Q: Which surface of the target does this binder cover?

A: The target is the ribonuclease E inhibitor RraB from Motilimonas. The 66-residue minibinder covers part of its beta sheet, where aromatic and acidic side chains mingle, and a neighboring helix. All structures and outcomes here are computed predictions, not measurements, and real binding may differ.

Q: The target sequence is: MNMESIPKDADGMSLINLREHGSNLSKPMEIDFFVAVPNPEIGALLKPLIEPLGFECSLEQDEETSDWTLYCFILVIPAYATIIDIQKRLNDISNPYGAKSDGWGTFGNASLAGELFKADS

The starting binder is: RLRILAVRRVEIGGAPYVYVSVRFDDPDGRPVDADYFFPLDADAGPDVALIISIGDEPYTLYLPRL

Modelled complex:
Amino acid sequence: MNMESIPKDADGMSLINLREHGSNLSKPMEIDFFVAVPNPEIGALLKPLIEPLGFECSLEQDEETSDWTLYCFILVIPAYATIIDIQKRLNDISNPYGAKSDGWGTFGNASLAGELFKADS
Amino acid sequence: RLRILAVRRVEIGGAPYVYVSVRFDDPDGRPVDADYFFPLDADAGPDVALIISIGDEPYTLYLPRL
């Protein structure tokens, strides 16, 4: 048994899945965190509030649903507590404006996946 | 760099799907956008990894709950 105990909720299961497919959870990983916003004006307002925390944000509209999402990109070591803390911080910033954290996604940081992007070279 | 443009759970005909849109540079440095729809198997759970085929190359997108 390793020393790490990752909770088996949705966030934890995603981290376990990343590790089992070759990602290193002790090294930086490129992760997009999603913030659902009610309109593009709120997205534009939130972007300068979120980016100083270390994110690069992009506001996009889903063509199918017309919903707006602020995609908050960060390079971070993805400890479970960090993933949970980021989502809570995004909620705290966003909730006063009717927006909310809406999940996250990543391609991981396995050497094979990272080499396909060649970002580190 | 592979960039996520959209990730959403959608229902088509009452069945759950994940819609994914990505932007990537091909080996020649040209930007390409691609859209994907993945059926969600109720037995497999909604937070499984999604294998995205871009050209002949597989990429795996990992997502928690949708």
């Amino acid at each position: 048994m390793n020393m790490e105990s990752i909770p088996k909720d949705a966030d934890g299961m995603s981290l376990i899945n990343l590790r089992e497919h070759g990602s290193n959870l002790s090294k930086p990983m490129e992760i997009d965190f999603f913030v659902a916003v009610p309109n593009p004006e709120i997205g534009a307002l939130l972007k300068p509030l979120i980016e100083p925390l270390g994110f690069e944000c992009s506001l996009e509209q889903d063509e199918e649903t017309s919903d707006w999402t602020l995609y908050c990109f960060i390079l971070v070591i993805p400890a479970y507590a960090t993933i949970i803390d980021i989502q809570k911080r995004l909620n705290d910033i966003s909730n006063p404006y009717g927006a909310k954290s809406d999940g996250w996604g990543t391609f991981g940081n396995a050497s094979l996946a990272g080499e396909l992007f060649k970002a580190d070279s | 760099r592979l960039r996520i443009l959209a990730v959403r759970r959608v229902e088509i005909g009452g069945a759950p799907y994940v819609y994914v849109s990505v932007r990537f540079d091909d080996p020649d440095g040209r930007p390409v956008d691609a859209d994907y729809f993945f059926p969600l198997d109720a037995d497999a759970g909604p937070d499984v990894a999604l294998i995205i085929s871009i050209g002949d190359e597989p990429y795996t997108l990992y997502l928690p709950r949708l």

How do they meet?

A: The binder's first strand runs past target D32, F34, Y71 and D62. Its fifth strand meets target W104, T106, F107 and the helix. Binder L2, I4, I52 and L61 gather around target F107. Each mutant is compared with the baseline, the best design so far.

Q: What does L to P at position 61 do?

A: It ranks about level, so the baseline stays. Leucine rests against target T106 and F107, whereas proline finds no lasting partner and the binder sits differently. That rearrangement may make up for the missing contacts.

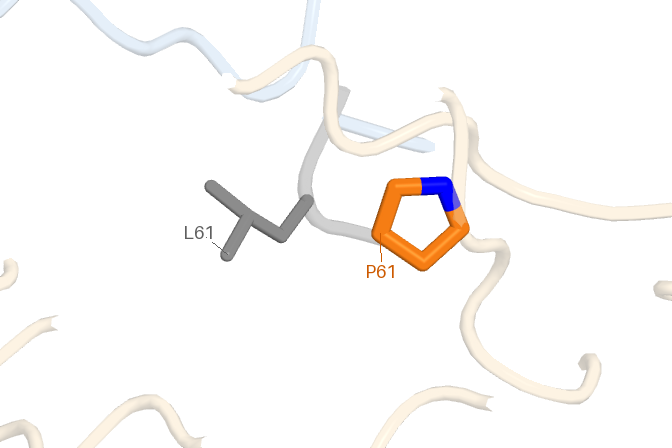
L to P at position 61, with the old binder overlaid on the new pose; close-ups show old side chains in gray, new in orange and target residues in blue, though none is near enough here. Only one of the repeated predictions is pictured each time, with dashes for its possible hydrogen bonds; the text counts only contacts that most of the models share.

Q: What about P to A at position 64 with L to R at position 66?

A: This mutant is predicted to bind better and becomes the baseline. A64 forms a backbone hydrogen bond with target W104, plausibly because alanine has the amide hydrogen that proline lacks. Where leucine has no stable contact, R66 lies against target F34, hydrogen bonds to T69, and makes a backbone hydrogen bond and a salt bridge with D102. Either mutation could supply the gain.

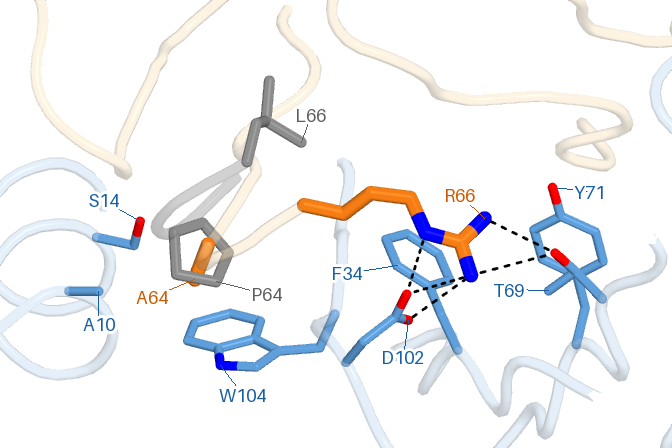
P to A at position 64 and L to R at position 66, with target F34, T69, D102 and W104.

Q: And L to T at position 63?

A: It ranks lower and is dropped. The backbone hydrogen bond to target S14 survives, but the shorter, more polar threonine misses target F34, and binder R65 leaves target A10 and D102. These losses together may account for the decline.

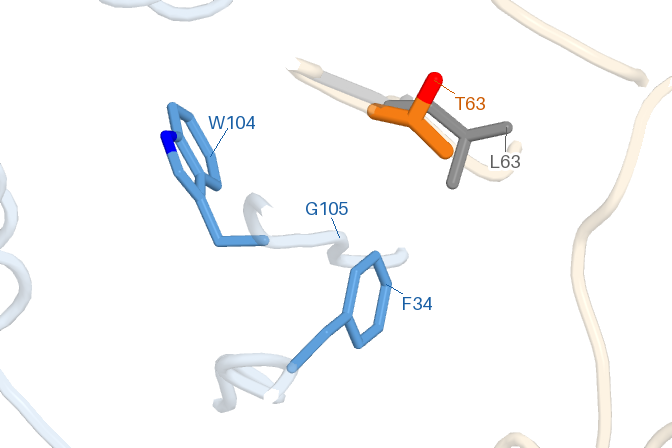
L to T at position 63, with target F34, W104 and G105.

Q: How does R to K at position 66 fare?

A: The predicted effect is neutral, and arginine stays. Lysine keeps the contact with target F34 and the salt bridge to D102, while losing the hydrogen bonds to target T69 and the D102 backbone. A long, positive side chain seems sufficient.

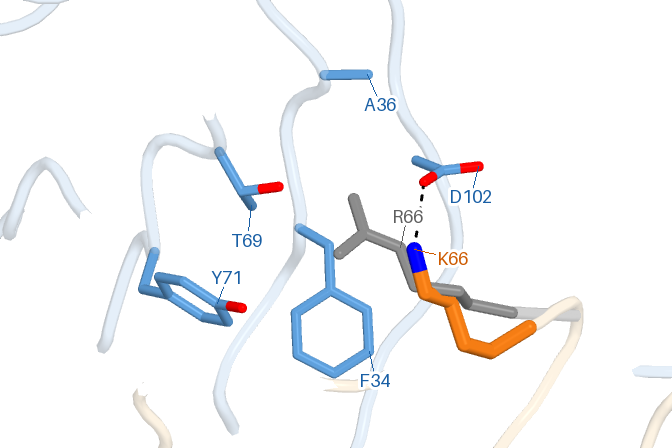
R to K at position 66, with target F34, T69 and D102.

Q: What happens with L to F at position 2 and L to S at position 63?

A: The pair is strongly disfavored by the calculation and is discarded. The leucines touch target F107 and F34 respectively, but the mutant cannot be placed reliably. Added bulk at one site or lost hydrophobic surface at the other could be responsible.

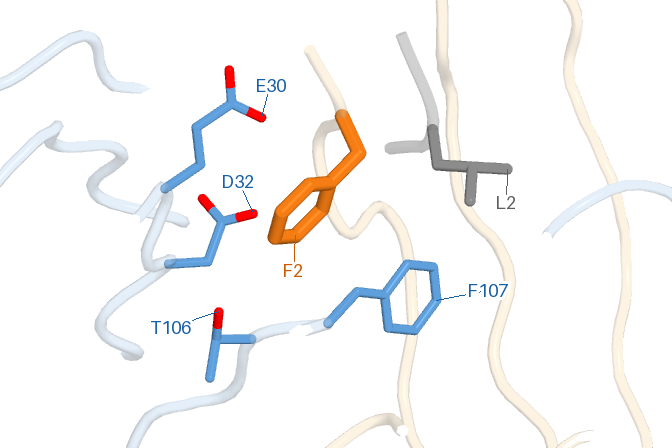
L to F at position 2, with target E30, D32, T106 and F107.

Q: Suppose L to G at position 61 accompanies L to T at position 63?

A: The ranking hardly moves, and the baseline holds. Glycine only grazes target T106 and F107, but the binder shifts, and T63 now meets target S14 and L18 and forms a backbone hydrogen bond with T106. Since threonine alone is unfavorable, glycine's flexibility may let it find a more suitable setting.

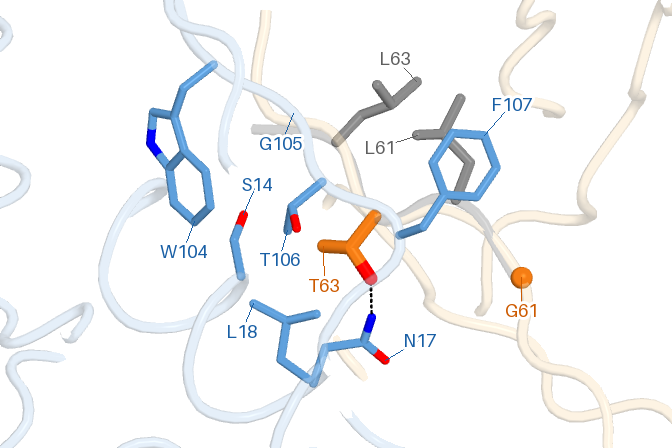
L to G at position 61 and L to T at position 63, with target S14, L18, T106 and F107.

Q: What comes of T to Y at position 60?

A: It is about equal by the score and is not kept. Threonine skims target T106 and F107, while the larger tyrosine reaches target H21, to which binder Y62 also gains a hydrogen bond. Extra contacts need not improve a prediction.

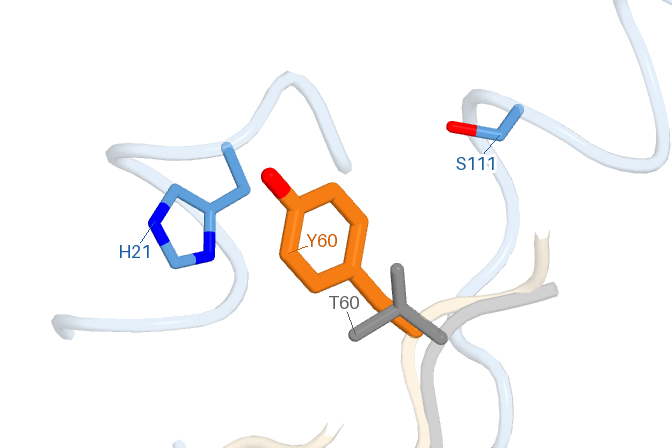
T to Y at position 60, with target H21 and S111.

Q: And R to E at position 1?

A: This mutant ranks higher and is the new baseline. Arginine lies against target F73, whereas glutamate sits near target E56, where like charges should repel. The contacts do not explain the improvement.

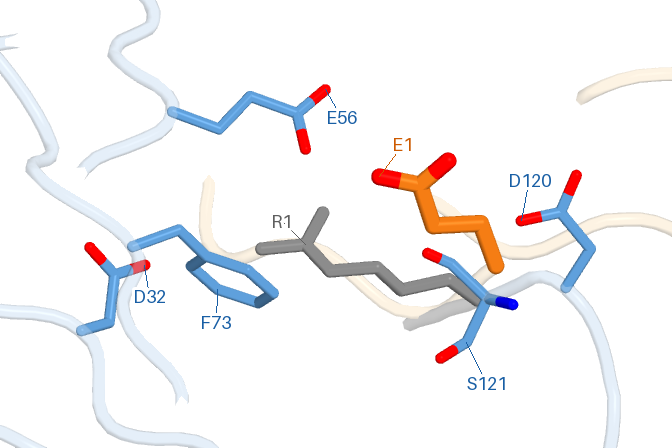
R to E at position 1, with target D32, E56 and F73.

Q: What does D to M at position 47 do?

A: It is predicted to bind far worse, so aspartate remains. Both side chains touch target M13 and S14, and methionine adds N17. Elsewhere, binder R66 loses its backbone hydrogen bond to target D102. A short, charged residue may suit this spot beside the helix, but the contacts hardly explain so large a drop.

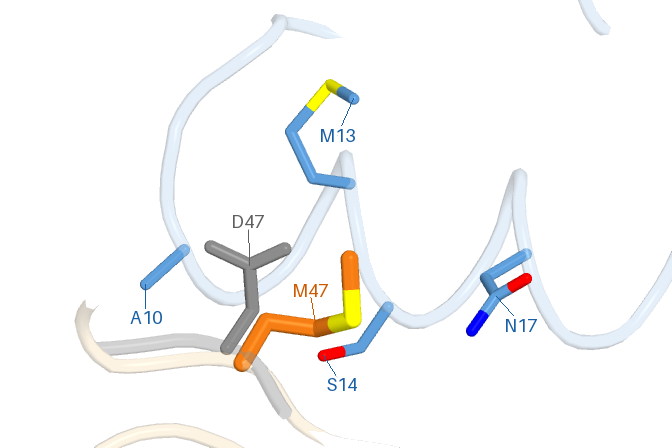
D to M at position 47, with target A10, M13, S14 and N17.

Q: How about L to A at position 5 with S to R at position 21?

A: The predicted effect is positive, and both are carried forward. Alanine largely gives up leucine's contacts with target E60 and Y71. Unlike serine, R21 reaches the target, forming a salt bridge with its E63. Binder R3 also pairs with target D32, and binder V22 meets target F107, although binder L63 leaves target F34. Better charge matching is a plausible cause, but neither mutation is isolated.

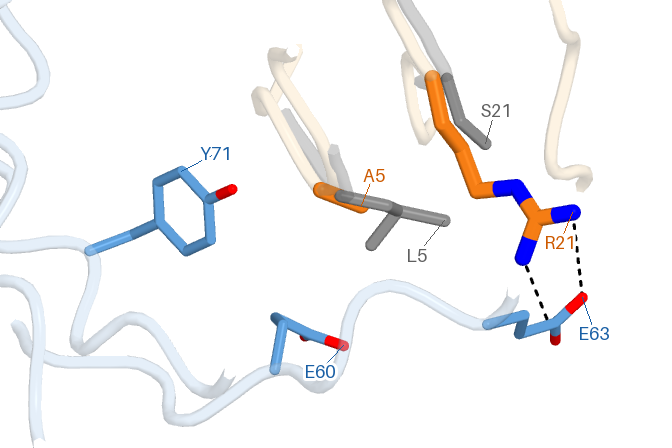
L to A at position 5 and S to R at position 21, with target E60, E63 and Y71.

Q: What follows from R to K at position 8 and R to A at position 21?

A: The mutant is inferior by the score, so both arginines stay. K8 moves its salt bridge from target D62 to D67, and A21 cannot reach target E63. The bridge between binder R3 and target D32 also disappears. Weaker pairing with this acidic surface may matter, though the blame cannot be divided.

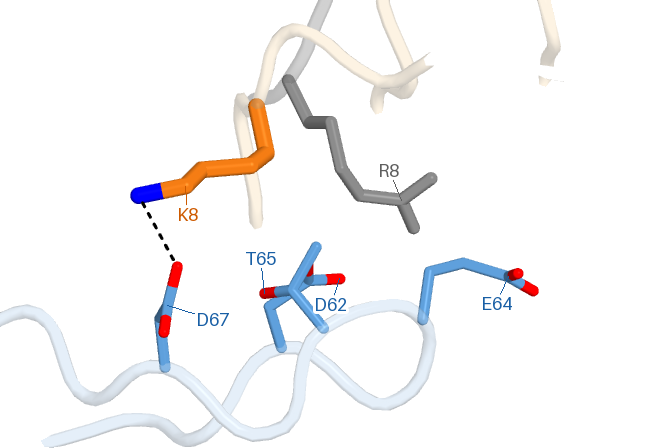
R to K at position 8, with target D62, E64, T65 and D67.

Q: What about L to K at position 2?

A: The calculation disfavors it, and leucine stays. Lysine still touches target F107, but a charged side chain is probably a poorer partner for that ring in this hydrophobic cluster. Farther away, binder D47 loses target S14, and binder R66 no longer rests on target T69.

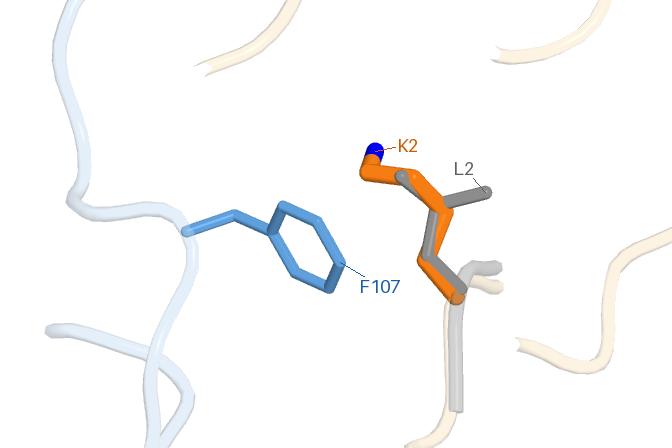
L to K at position 2, with target F107.

Q: And A to G at position 6?

A: It is superior by the score and becomes the baseline. Alanine only brushes target D62 and Y71, and glycine just Y71. Nearby, binder R3 gains hydrogen bonds to the backbone of target E56 and Y71, and binder A5 meets target E60. Glycine may let the strand settle, although the same R3 bonds appear in the preceding, lower-ranked mutant.

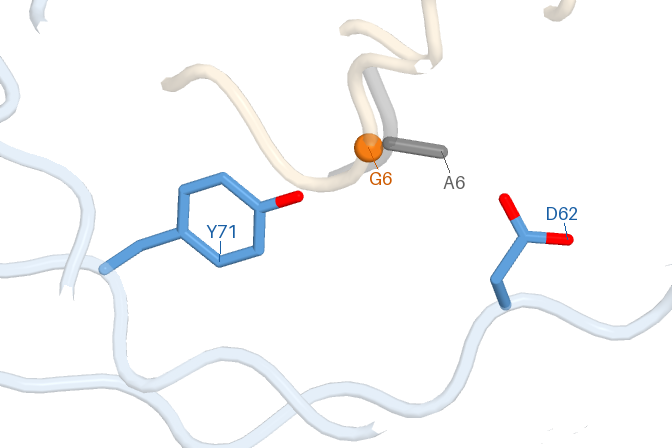
A to G at position 6, with target D62 and Y71.

Q: How does Y to F at position 62 compare?

A: It is predicted to bind about equally, so tyrosine stays. Phenylalanine keeps the contacts with target N17 and L18 and the backbone hydrogen bond to T106, and adds target H21. The hydroxyl appears dispensable.

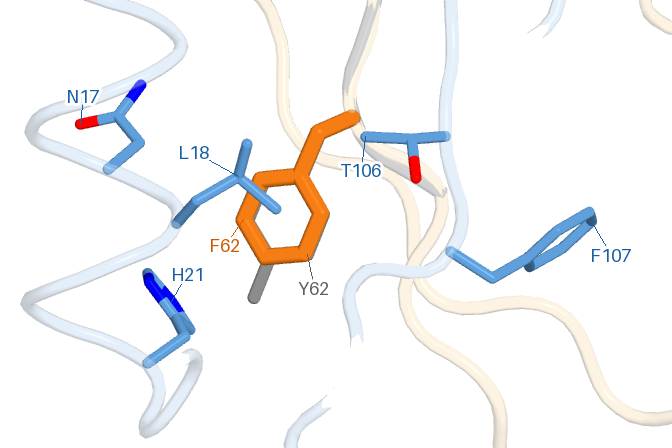
Y to F at position 62, with target N17, L18, H21 and T106.

Q: What happens with V to M at position 7 and V to N at position 22?

A: This mutant ranks far lower and is set aside. In the baseline, V7 touches target F34 and hydrogen bonds through its backbone to Y71, while V22 touches target F107. The mutant has no trustworthy placement, so crowding by methionine or asparagine's polarity beside a ring are only possibilities.

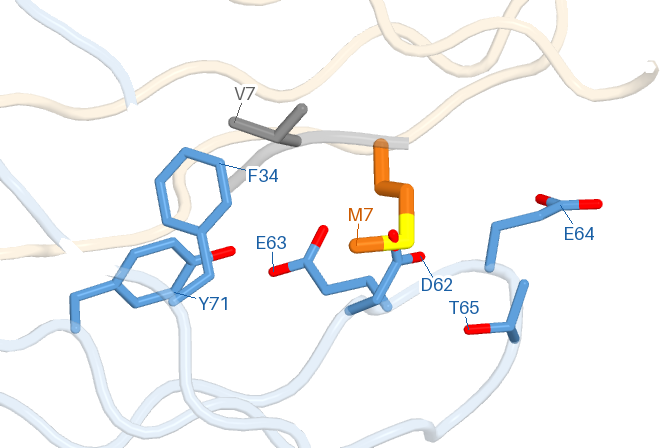
V to M at position 7, overlaid on the earlier pose, with target F34, D62 and Y71.

Q: And R to N at position 8 with L to K at position 61?

A: The predicted effect is strongly negative, and neither is kept. No dependable arrangement emerges. Neutral asparagine cannot replace arginine's salt bridge to target D62, and lysine brings charge to a site facing target T106 and F107. Position 61 tolerates proline and glycine in earlier mutants, but that does not clear lysine.

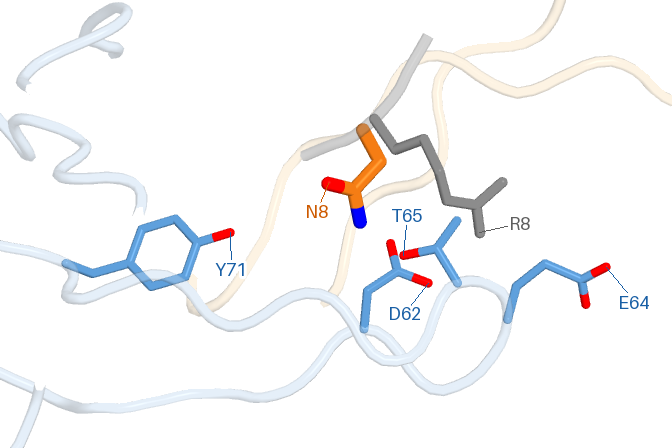
R to N at position 8, overlaid on the earlier pose, with target D62, E64, T65 and Y71.

Q: What does L to K at position 2 do now that the binder has G6?

A: Again it is predicted to bind worse, and leucine remains. Contact with target F107 persists, but binder D47 again loses target S14, and binder R66 loses its backbone bond to target D102. The repeat suggests a preference for leucine over lysine in either background.

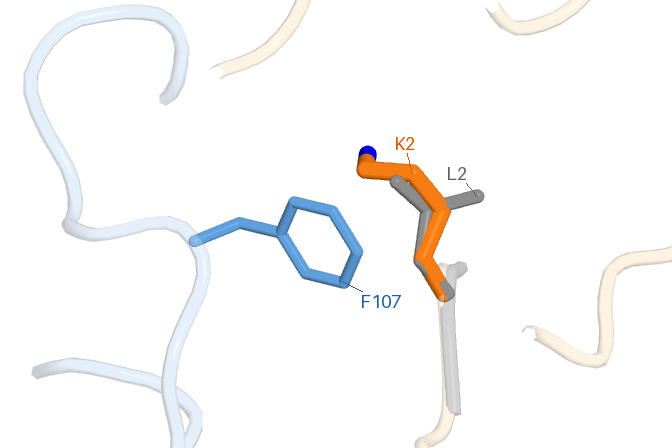
L to K at position 2, beside target F107.

Q: What about V to A at position 7 with R to K at position 8?

A: The pair is far inferior by the score, leaving the baseline unchanged. Its position on the target is uncertain. Alanine offers less surface than valine to target F34, and lysine may not reproduce arginine's contacts with target D62 and E64. Either or both could matter.

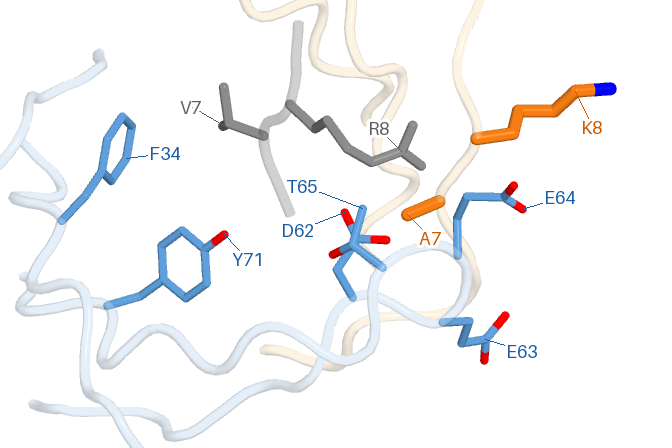
V to A at position 7 and R to K at position 8, overlaid on the earlier pose, with target F34, D62, E64 and Y71.

Q: Which design is best overall?

A: The binder carrying E1, A5, G6, R21, A64 and R66 ranks far higher than the start, with a confidently predicted interface.

Its sequence is: ELRIAGVRRVEIGGAPYVYVRVRFDDPDGRPVDADYFFPLDADAGPDVALIISIGDEPYTLYLARR

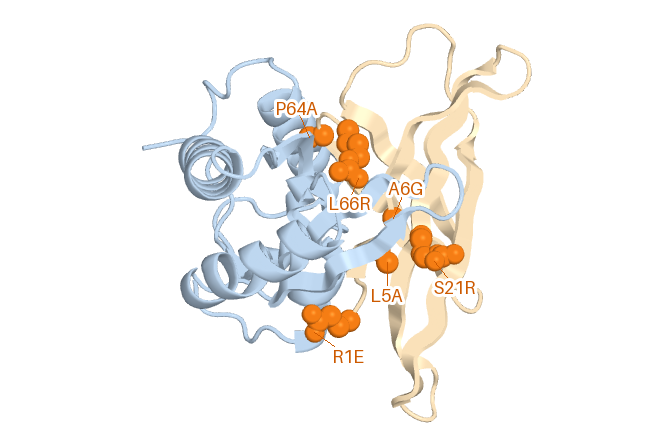
The whole final complex, with the target in pale blue, the binder in pale orange and side chains that differ from the start as orange spheres.

Q: What does this target want from a binder?

A: The predictions favor hydrophobic side chains against its aromatic rings: binder L2 and V22 at target F107, and binder I4 and V7 at target F34. Around these, they favor positive partners for target acids, pairing binder R3 with D32 and E56, R8 with D62, R21 with E63, and arginine or lysine at 66 with D102. Support for positions 3 and 4 comes from contacts alone, and positions 7, 8, 21 and 22 change only in paired mutations.

They also favor glycine at binder position 6 and a backbone at 64 that can bond to target W104, and accept tyrosine or phenylalanine at 62 against the helix. They argue against lysine at 2, methionine at 47, threonine at 63 on its own, and paired changes that disturb binder V7 or R8.